The target is a bacterial heme-degrading domain-containing protein.

Target sequence: MDTGIELEKFTNSMALEMGLAVVGLAKSRNQYIALEINRLNQSVFLFVDDSLPVDKHNWLRRKANVAKQFEESSLNVKNDLKNGNMTLEKSFGLDEKDFIAKGGSIPIFVKNAGMVATITVSGLHDEEDHKIIIDALKGKYF

Starting nanobody, numbered sequentially along the chain: QVQLVESGGGLVQAEGSLRLSCLVSGDPSSRFSLGWYRQAPGKQREFVARIGRHRSGLYADSVRGRFTISKDNSKKTLYLQMGSLQPEDTAVYYCRLYTDDDYWGQGTQVTVSS

Backbone model:
Amino acid sequence: MDTGIELEKFTNSMALEMGLAVVGLAKSRNQYIALEINRLNQSVFLFVDDSLPVDKHNWLRRKANVAKQFEESSLNVKNDLKNGNMTLEKSFGLDEKDFIAKGGSIPIFVKNAGMVATITVSGLHDEEDHKIIIDALKGKYF
Amino acid sequence: QVQLVESGGGLVQAEGSLRLSCLVSGDPSSRFSLGWYRQAPGKQREFVARIGRHRSGLYADSVRGRFTISKDNSKKTLYLQMGSLQPEDTAVYYCRLYTDDDYWGQGTQVTVSS
Repeated sequence: MDTGIELEKFTNSMALEMGLAVVGLAKSRNQYIALEINRLNQSVFLFVDDSLPVDKHNWLRRKANVAKQFEESSLNVKNDLKNGNMTLEKSFGLDEKDFIAKGGSIPIFVKNAGMVATITVSGLHDEEDHKIIIDALKGKYF
Repeated sequence: QVQLVESGGGLVQAEGSLRLSCLVSGDPSSRFSLGWYRQAPGKQREFVARIGRHRSGLYADSVRGRFTISKDNSKKTLYLQMGSLQPEDTAVYYCRLYTDDDYWGQGTQVTVSS
């Protein structure tokens, strides 16, 4: 299993279930997160914990844009850029106002259809933002 | 059990070319990203290139324009075509399968003589 999520199908009802599963796990851990599931052109789940700043949806968007651009988890992109001594702006011309290579965004693929969505978390350390998605969804959806 | 086996390394003169191969066994590689890293003596392992599901490649600046990553899903093989090789490209080259478990090959030596 790679750091992208591959499903047989993806529906708005599944997005609701997945979003609630991640939020529920965060609450059980006393962790405060913002979470968005985006179908590339449309947000289909959004939650921002009351304790977080209102600008967290902008962090969600910037992380998701990296996952969309590279079709890879934003954590893997961060690590590949670091290990290649690259930046989004210098090497790819991508403005940090719209893109941030931090962990917490994972692409969702549907078999035989390609990438259909992103699931993105912010509010923890970026590696933990990535891990809570995996912890909540691995074994249930993939 | 996933295994990655690199081949195609060797000694080559500067400005020469080599093609590395990585055979991926025990896993459907079409949904995983695959990549190449390298490690020169006394240095940390560094990123070289990655290819994703849609076969677009991402390259480190140091190799862009000289190296081409590709894959053949039917042969379960990842390739790195290396051109215009320089002594600074001398390293052990590792294949990586991008999973949470991070699978790596044992590496293949590339030596570029001046």

All the structures here are computed, and the effect of each change is inferred from those predictions rather than measured.

## Trial 1: L58I and Y59D

We begin in the binder's CDR2, with L58I and Y59D together. L58 rests against the target's F70 and F92, while Y59 only grazes the target's M86.

The likely effect of the pair is that binding gets weaker, so the starting design remains the incumbent, our best so far. No reliable bound arrangement emerges. Isoleucine's branching may fit the aromatic patch poorly, or aspartate may be unwelcome beside it; we cannot separate the two.

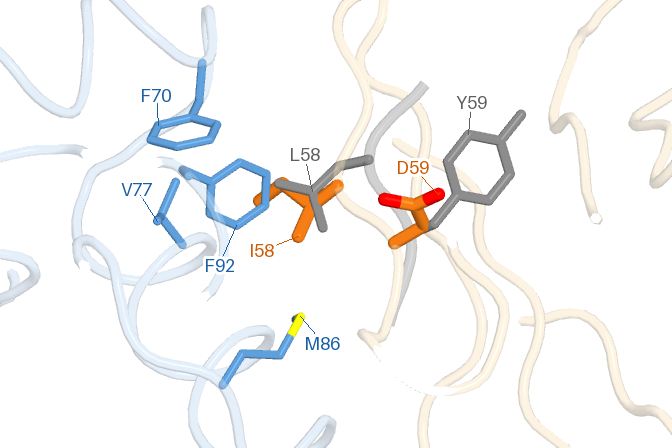
L58I and Y59D near target F70, V77, M86 and F92, with old side chains in gray, new ones in orange and target residues in blue. Only one of the repeated predictions is pictured each time, with dashes for its possible hydrogen bonds; the text goes by what most predictions agree on, which may be fewer bonds.

## Trial 2: L58F

Now take L58F alone, replacing that same leucine against the target's F70 and F92.

In the prediction, the change seems to help, and we carry it forward. F58 keeps both aromatic partners and also reaches the target's D80, L81 and M86. A larger, flat, nonpolar side chain probably fills this mostly hydrophobic patch better.

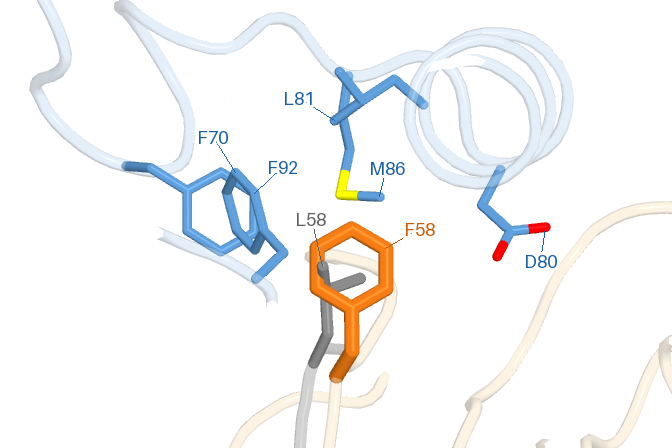
L58F with target F70, D80, L81, M86 and F92.

## Trial 3: S33R

Over in CDR1, we try S33R. The binder's serine sits against the target's T3 and hydrogen-bonds to its E72.

The mutation is predicted to compromise affinity severely compared with the incumbent, and the model cannot place the binder with confidence. Arginine beside glutamate sounds attractive, but there may be no room for so long a side chain.

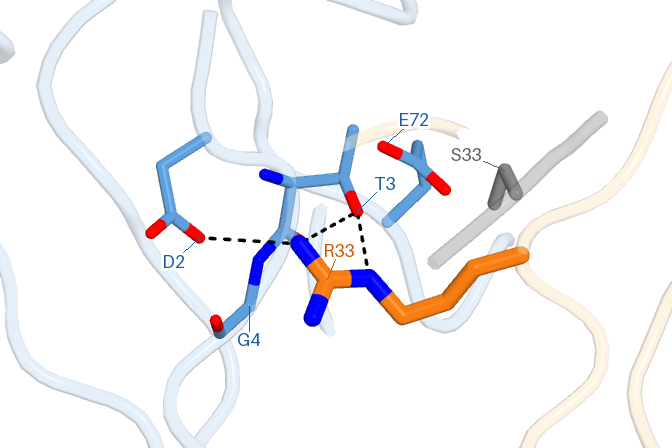
S33R with target D2, T3, G4 and E72.

## Trial 4: S33M

S33M puts an uncharged, flexible side chain in place of the same serine, the partner of the target's T3 and E72.

Think of this as a major downgrade to predicted binding. Again, no dependable complex appears. Methionine shares arginine's bulk without its charge, which suggests that size, or the loss of the hydroxyl, is the trouble. We keep serine.

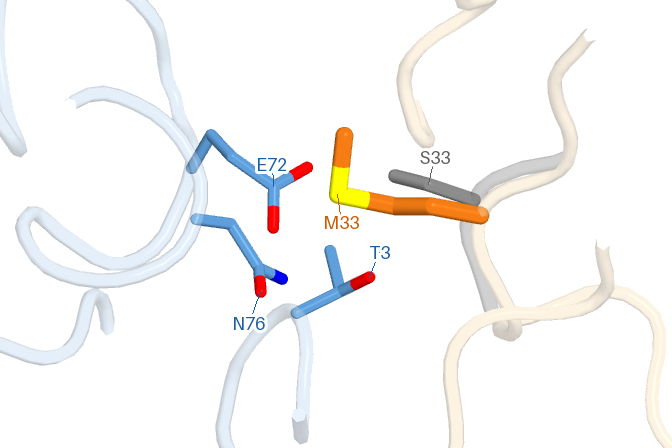
S33M laid onto the earlier design's pose, with target T3, E72 and N76.

## Trial 5: D102N

Let's move to CDR3 for D102N. The binder's aspartate makes only glancing contact with the target's M1.

D102N may render the binder more potent than the incumbent, the model suggests, and it joins L58F. Yet N102 has no lasting contact with the target. Elsewhere, the binder's R96 gains a salt bridge to target D80, while F47 leaves target G84 and F58 leaves D80. Perhaps removing a negative charge frees R96, or eases the approach to an acidic surface.

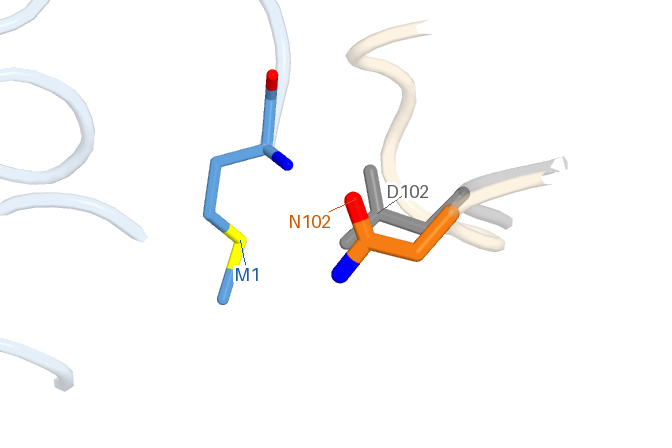
D102N with target M1.

## Trial 6: D100S

Nearby is D100S. The binder's D100 has mixed company: a salt bridge with the target's K138, and the like charge of the target's D2 close by.

With this change, predicted affinity will probably decrease, so the incumbent stands. S100 hydrogen-bonds to K138 and makes a backbone hydrogen bond with D2. The binder's H54 also gains a hydrogen bond to target E71, and its Y98 meets target T3. Apparently these do not repay the lost salt bridge.

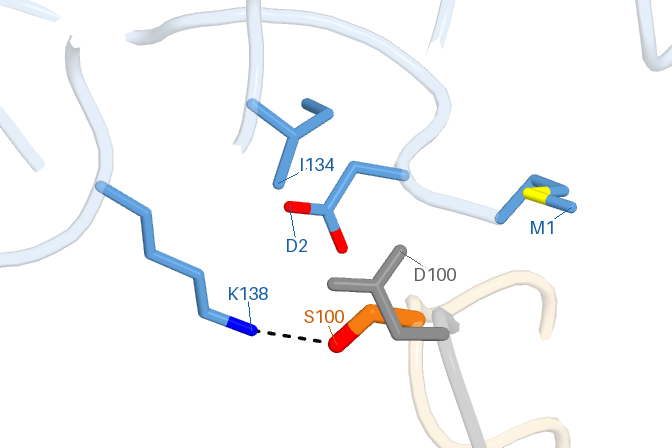
D100S with target M1, D2, I134 and K138.

## Trial 7: Y98F

Y98F removes just a hydroxyl from CDR3. The tyrosine lies against the target's N76 and D80, and hydrogen-bonds to D80.

The likely effect is that binding gets much weaker than the incumbent's, and the prediction settles on no convincing complex. Since the ring is retained, the hydroxyl is probably what counts: covering a carboxylate without giving it a hydrogen bond is costly.

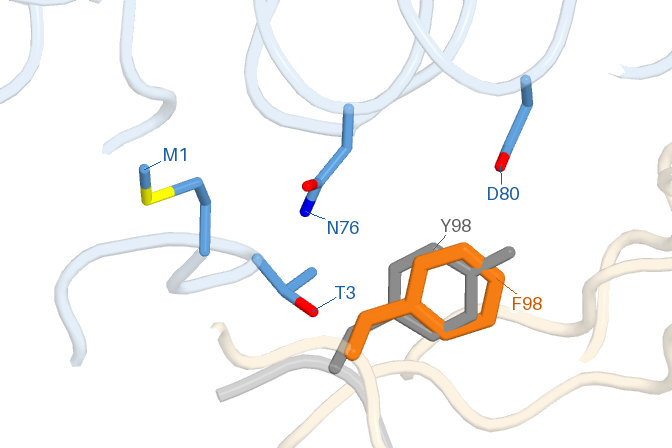
Y98F laid onto the earlier design's pose, with target M1, T3, N76 and D80.

## Trial 8: R53N

Back in CDR2, we try R53N. The arginine forms a salt bridge with the target's E6 and leans on its F109.

The change seems to hurt predicted binding badly, so arginine stays. N53 holds no persistent contact with the target. Short and neutral, asparagine presumably offers neither the reach nor the charge this spot needs.

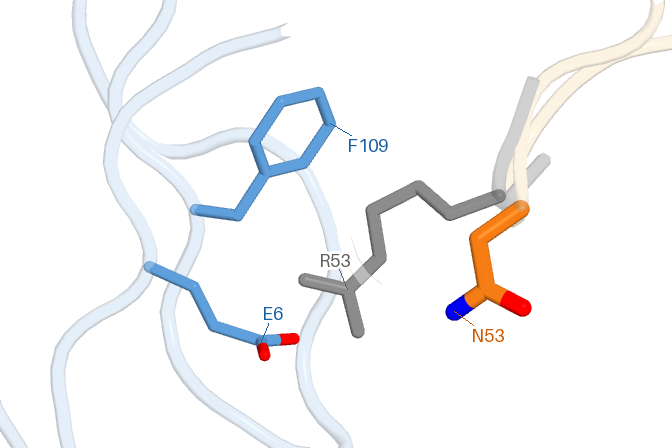
R53N with target E6 and F109.

## Trial 9: R31Y

The binder's R31, in CDR1, also touches the target's E6, though without a salt bridge. Here the change is R31Y.

The mutation is expected to compromise affinity, and the incumbent holds. Y31 still rests on E6, and the binder's S29 gains a hydrogen bond to it, so the contacts don't explain the decline. A positive charge may simply be useful near this glutamate.

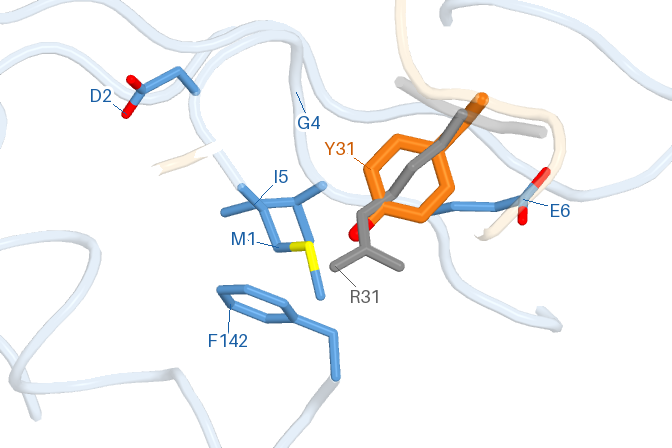
R31Y with target M1, D2, G4, I5, E6 and F142.

## Trial 10: Y59I

Next comes Y59I, at the CDR2 tyrosine that just brushes the target's M86.

Think of it as a downgrade to modelled binding; we keep tyrosine. I59 brushes M86 much as before, but the neighboring F58 loses target F70 and picks up D80. Position 59 may matter mainly for how it positions that ring.

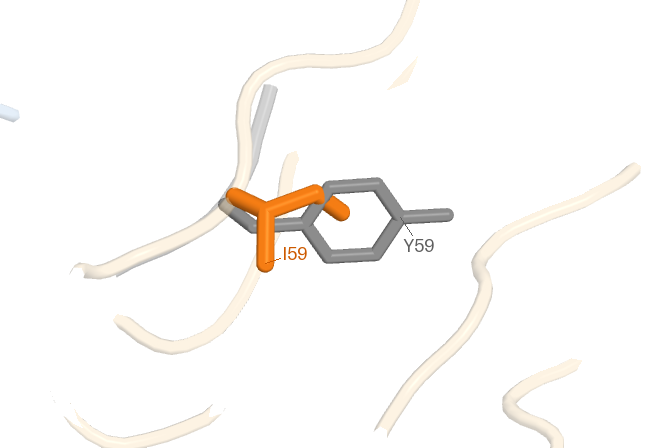
A close-up of Y59I.

## Trial 11: Y59R and D100Y

Now we combine Y59R and D100Y. Y59 skims the target's M86, while D100 pairs with the target's K138 and sits near its D2.

Together they may render the binder less potent than the incumbent, by prediction, and neither is kept. R59 still only skims M86, and F58 regains target D80. Y100 hydrogen-bonds to D2 and spreads across D2, I134 and K138. The missing salt bridge could outweigh that added surface, but either change might be responsible.

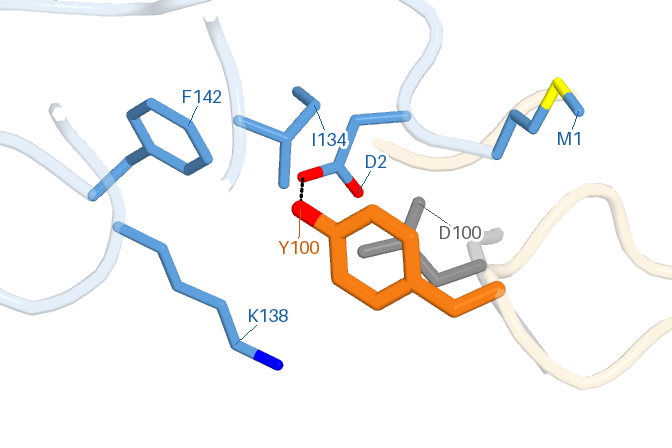
D100Y with target M1, D2, I134, K138 and F142.

## Trial 12: F58H

We return to the binder's position 58 with F58H. In the incumbent, this phenylalanine nestles against the target's F70 and F92.

With histidine here, predicted affinity will probably fall sharply, and we get no trustworthy placement of the binder. Histidine is aromatic too, but smaller and more polar, so the patch appears to want a large hydrophobic surface. F58 stays.

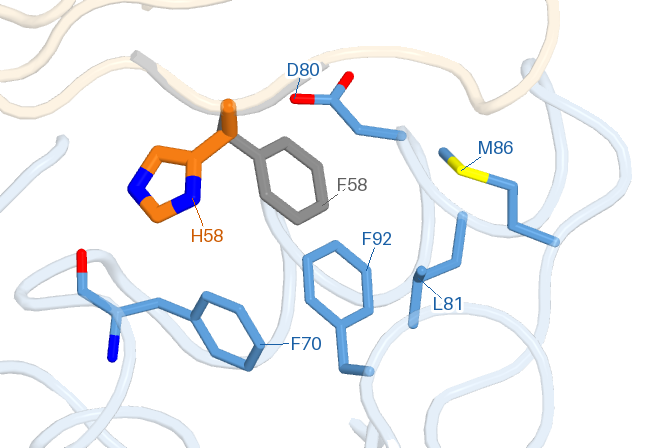
F58H laid onto the earlier design's pose, with target F70, D80, L81, M86 and F92.

## Trial 13: R31T and S33G

This trial changes CDR1 twice, with R31T and S33G. R31 touches the target's E6. S33 hydrogen-bonds to the target's T3 and E72, and also engages T3 through backbone bonding and close contact.

The likely effect is that binding gets far weaker, leaving the incumbent in place. T31 still touches E6, but G33 hardly meets T3 or E72, and the binder's R53 loses its salt bridge to E6. F47 and F58 regain target G84 and D80, respectively. We cannot divide the blame, although every replacement of S33 so far is consistent with a need for its hydroxyl.

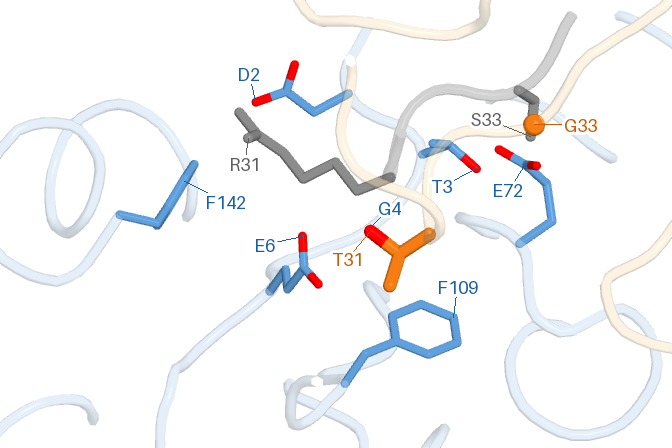
R31T and S33G with target D2, T3, G4, E6, E72, F109 and F142.

## Trial 14: T99S and D100G

In CDR3, we pair T99S with D100G. T99 shares a backbone-to-backbone hydrogen bond with the target's M1, and D100 has its salt bridge to the target's K138, with D2 nearby.

The pair seems to hurt predicted binding and is dropped. The backbone bond to M1 passes to G100, leaving S99 in faint contact. The binder's S29, F47 and H54 gain contacts with target E6, G84 and E71, respectively, but S33 no longer presses against T3, and R96 loses its salt bridge to D80. Lost charge pairing and a looser loop are plausible causes, though neither change is isolated.

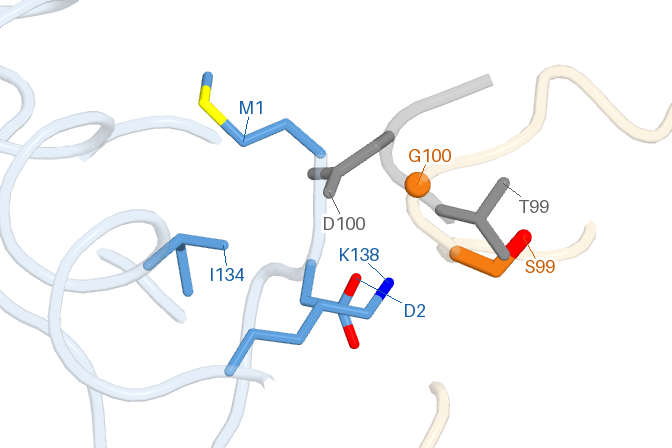
T99S and D100G with target M1, D2, I134 and K138.

## Trial 15: G52T and T99K

Here we pair G52T in CDR2 with T99K in CDR3. G52 has no consistent target contact, and T99 has that backbone bond with the target's M1.

The combination is predicted to boost affinity, and both changes are kept. T52 now rests against the target's E71, while K99 gives up the backbone bond and lightly touches M1, D2 and T3. The binder's R50 gains a hydrogen bond to the backbone of target F70, H54 bonds to E71, and Y98 meets E72, although S33 eases away from T3. Threonine may steady CDR2, and lysine may suit the acidic surroundings, but neither can take the credit alone.

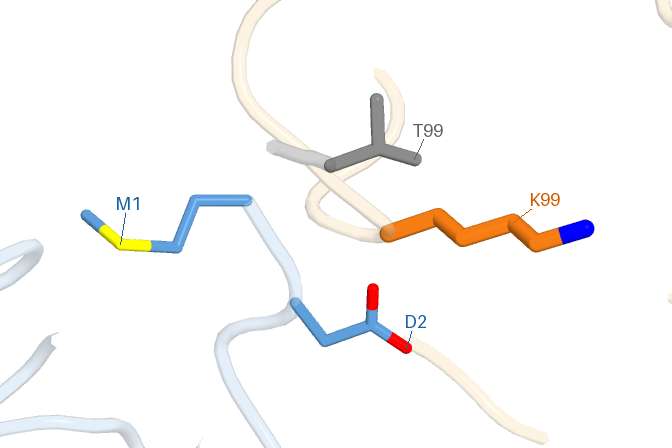
T99K with target M1 and D2.

## What this target wants

The best design carries G52T, L58F, T99K and D102N. Its modelled interface is confident, and it is predicted to bind far better than the start.

Final sequence: QVQLVESGGGLVQAEGSLRLSCLVSGDPSSRFSLGWYRQAPGKQREFVARITRHRSGFYADSVRGRFTISKDNSKKTLYLQMGSLQPEDTAVYYCRLYKDDNYWGQGTQVTVSS

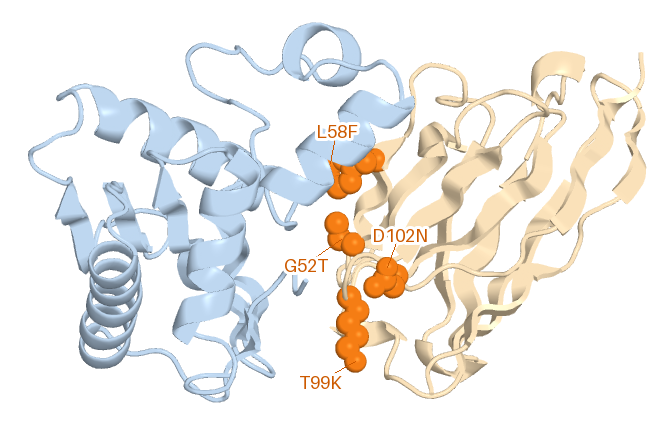
The whole final complex, with the target in pale blue, the binder in pale orange and side chains that differ from the start as orange spheres.

So what should you take home? The predictions favor hydrogen-bond donors and positive charges facing the target's acidic residues. Target D80 is held by the binder's Y37, R50, R96 and Y98, whose hydroxyl looks especially important. Target E72 takes R50 and the small, polar S33; E71 takes T52 and H54; and E6 takes the long, positive R53, with R31 alongside.

They also favor a large hydrophobic ring at binder position 58, against target F70 and F92. The framework contributes too, with F47 against target D80, N83 and M86, and D61 and R64 hydrogen-bonding to target S91.

They argue against bulk at binder position 33, a polar ring at 58, a short neutral residue at 53 and phenylalanine at 98. Every design replacing R31, Y59 or D100 also fares worse, although D100's salt bridge is absent from the final model, where it rests on target M1. Neutralizing a binder acid is favored at 102 but not at 100, so judge each charge by its own neighbors.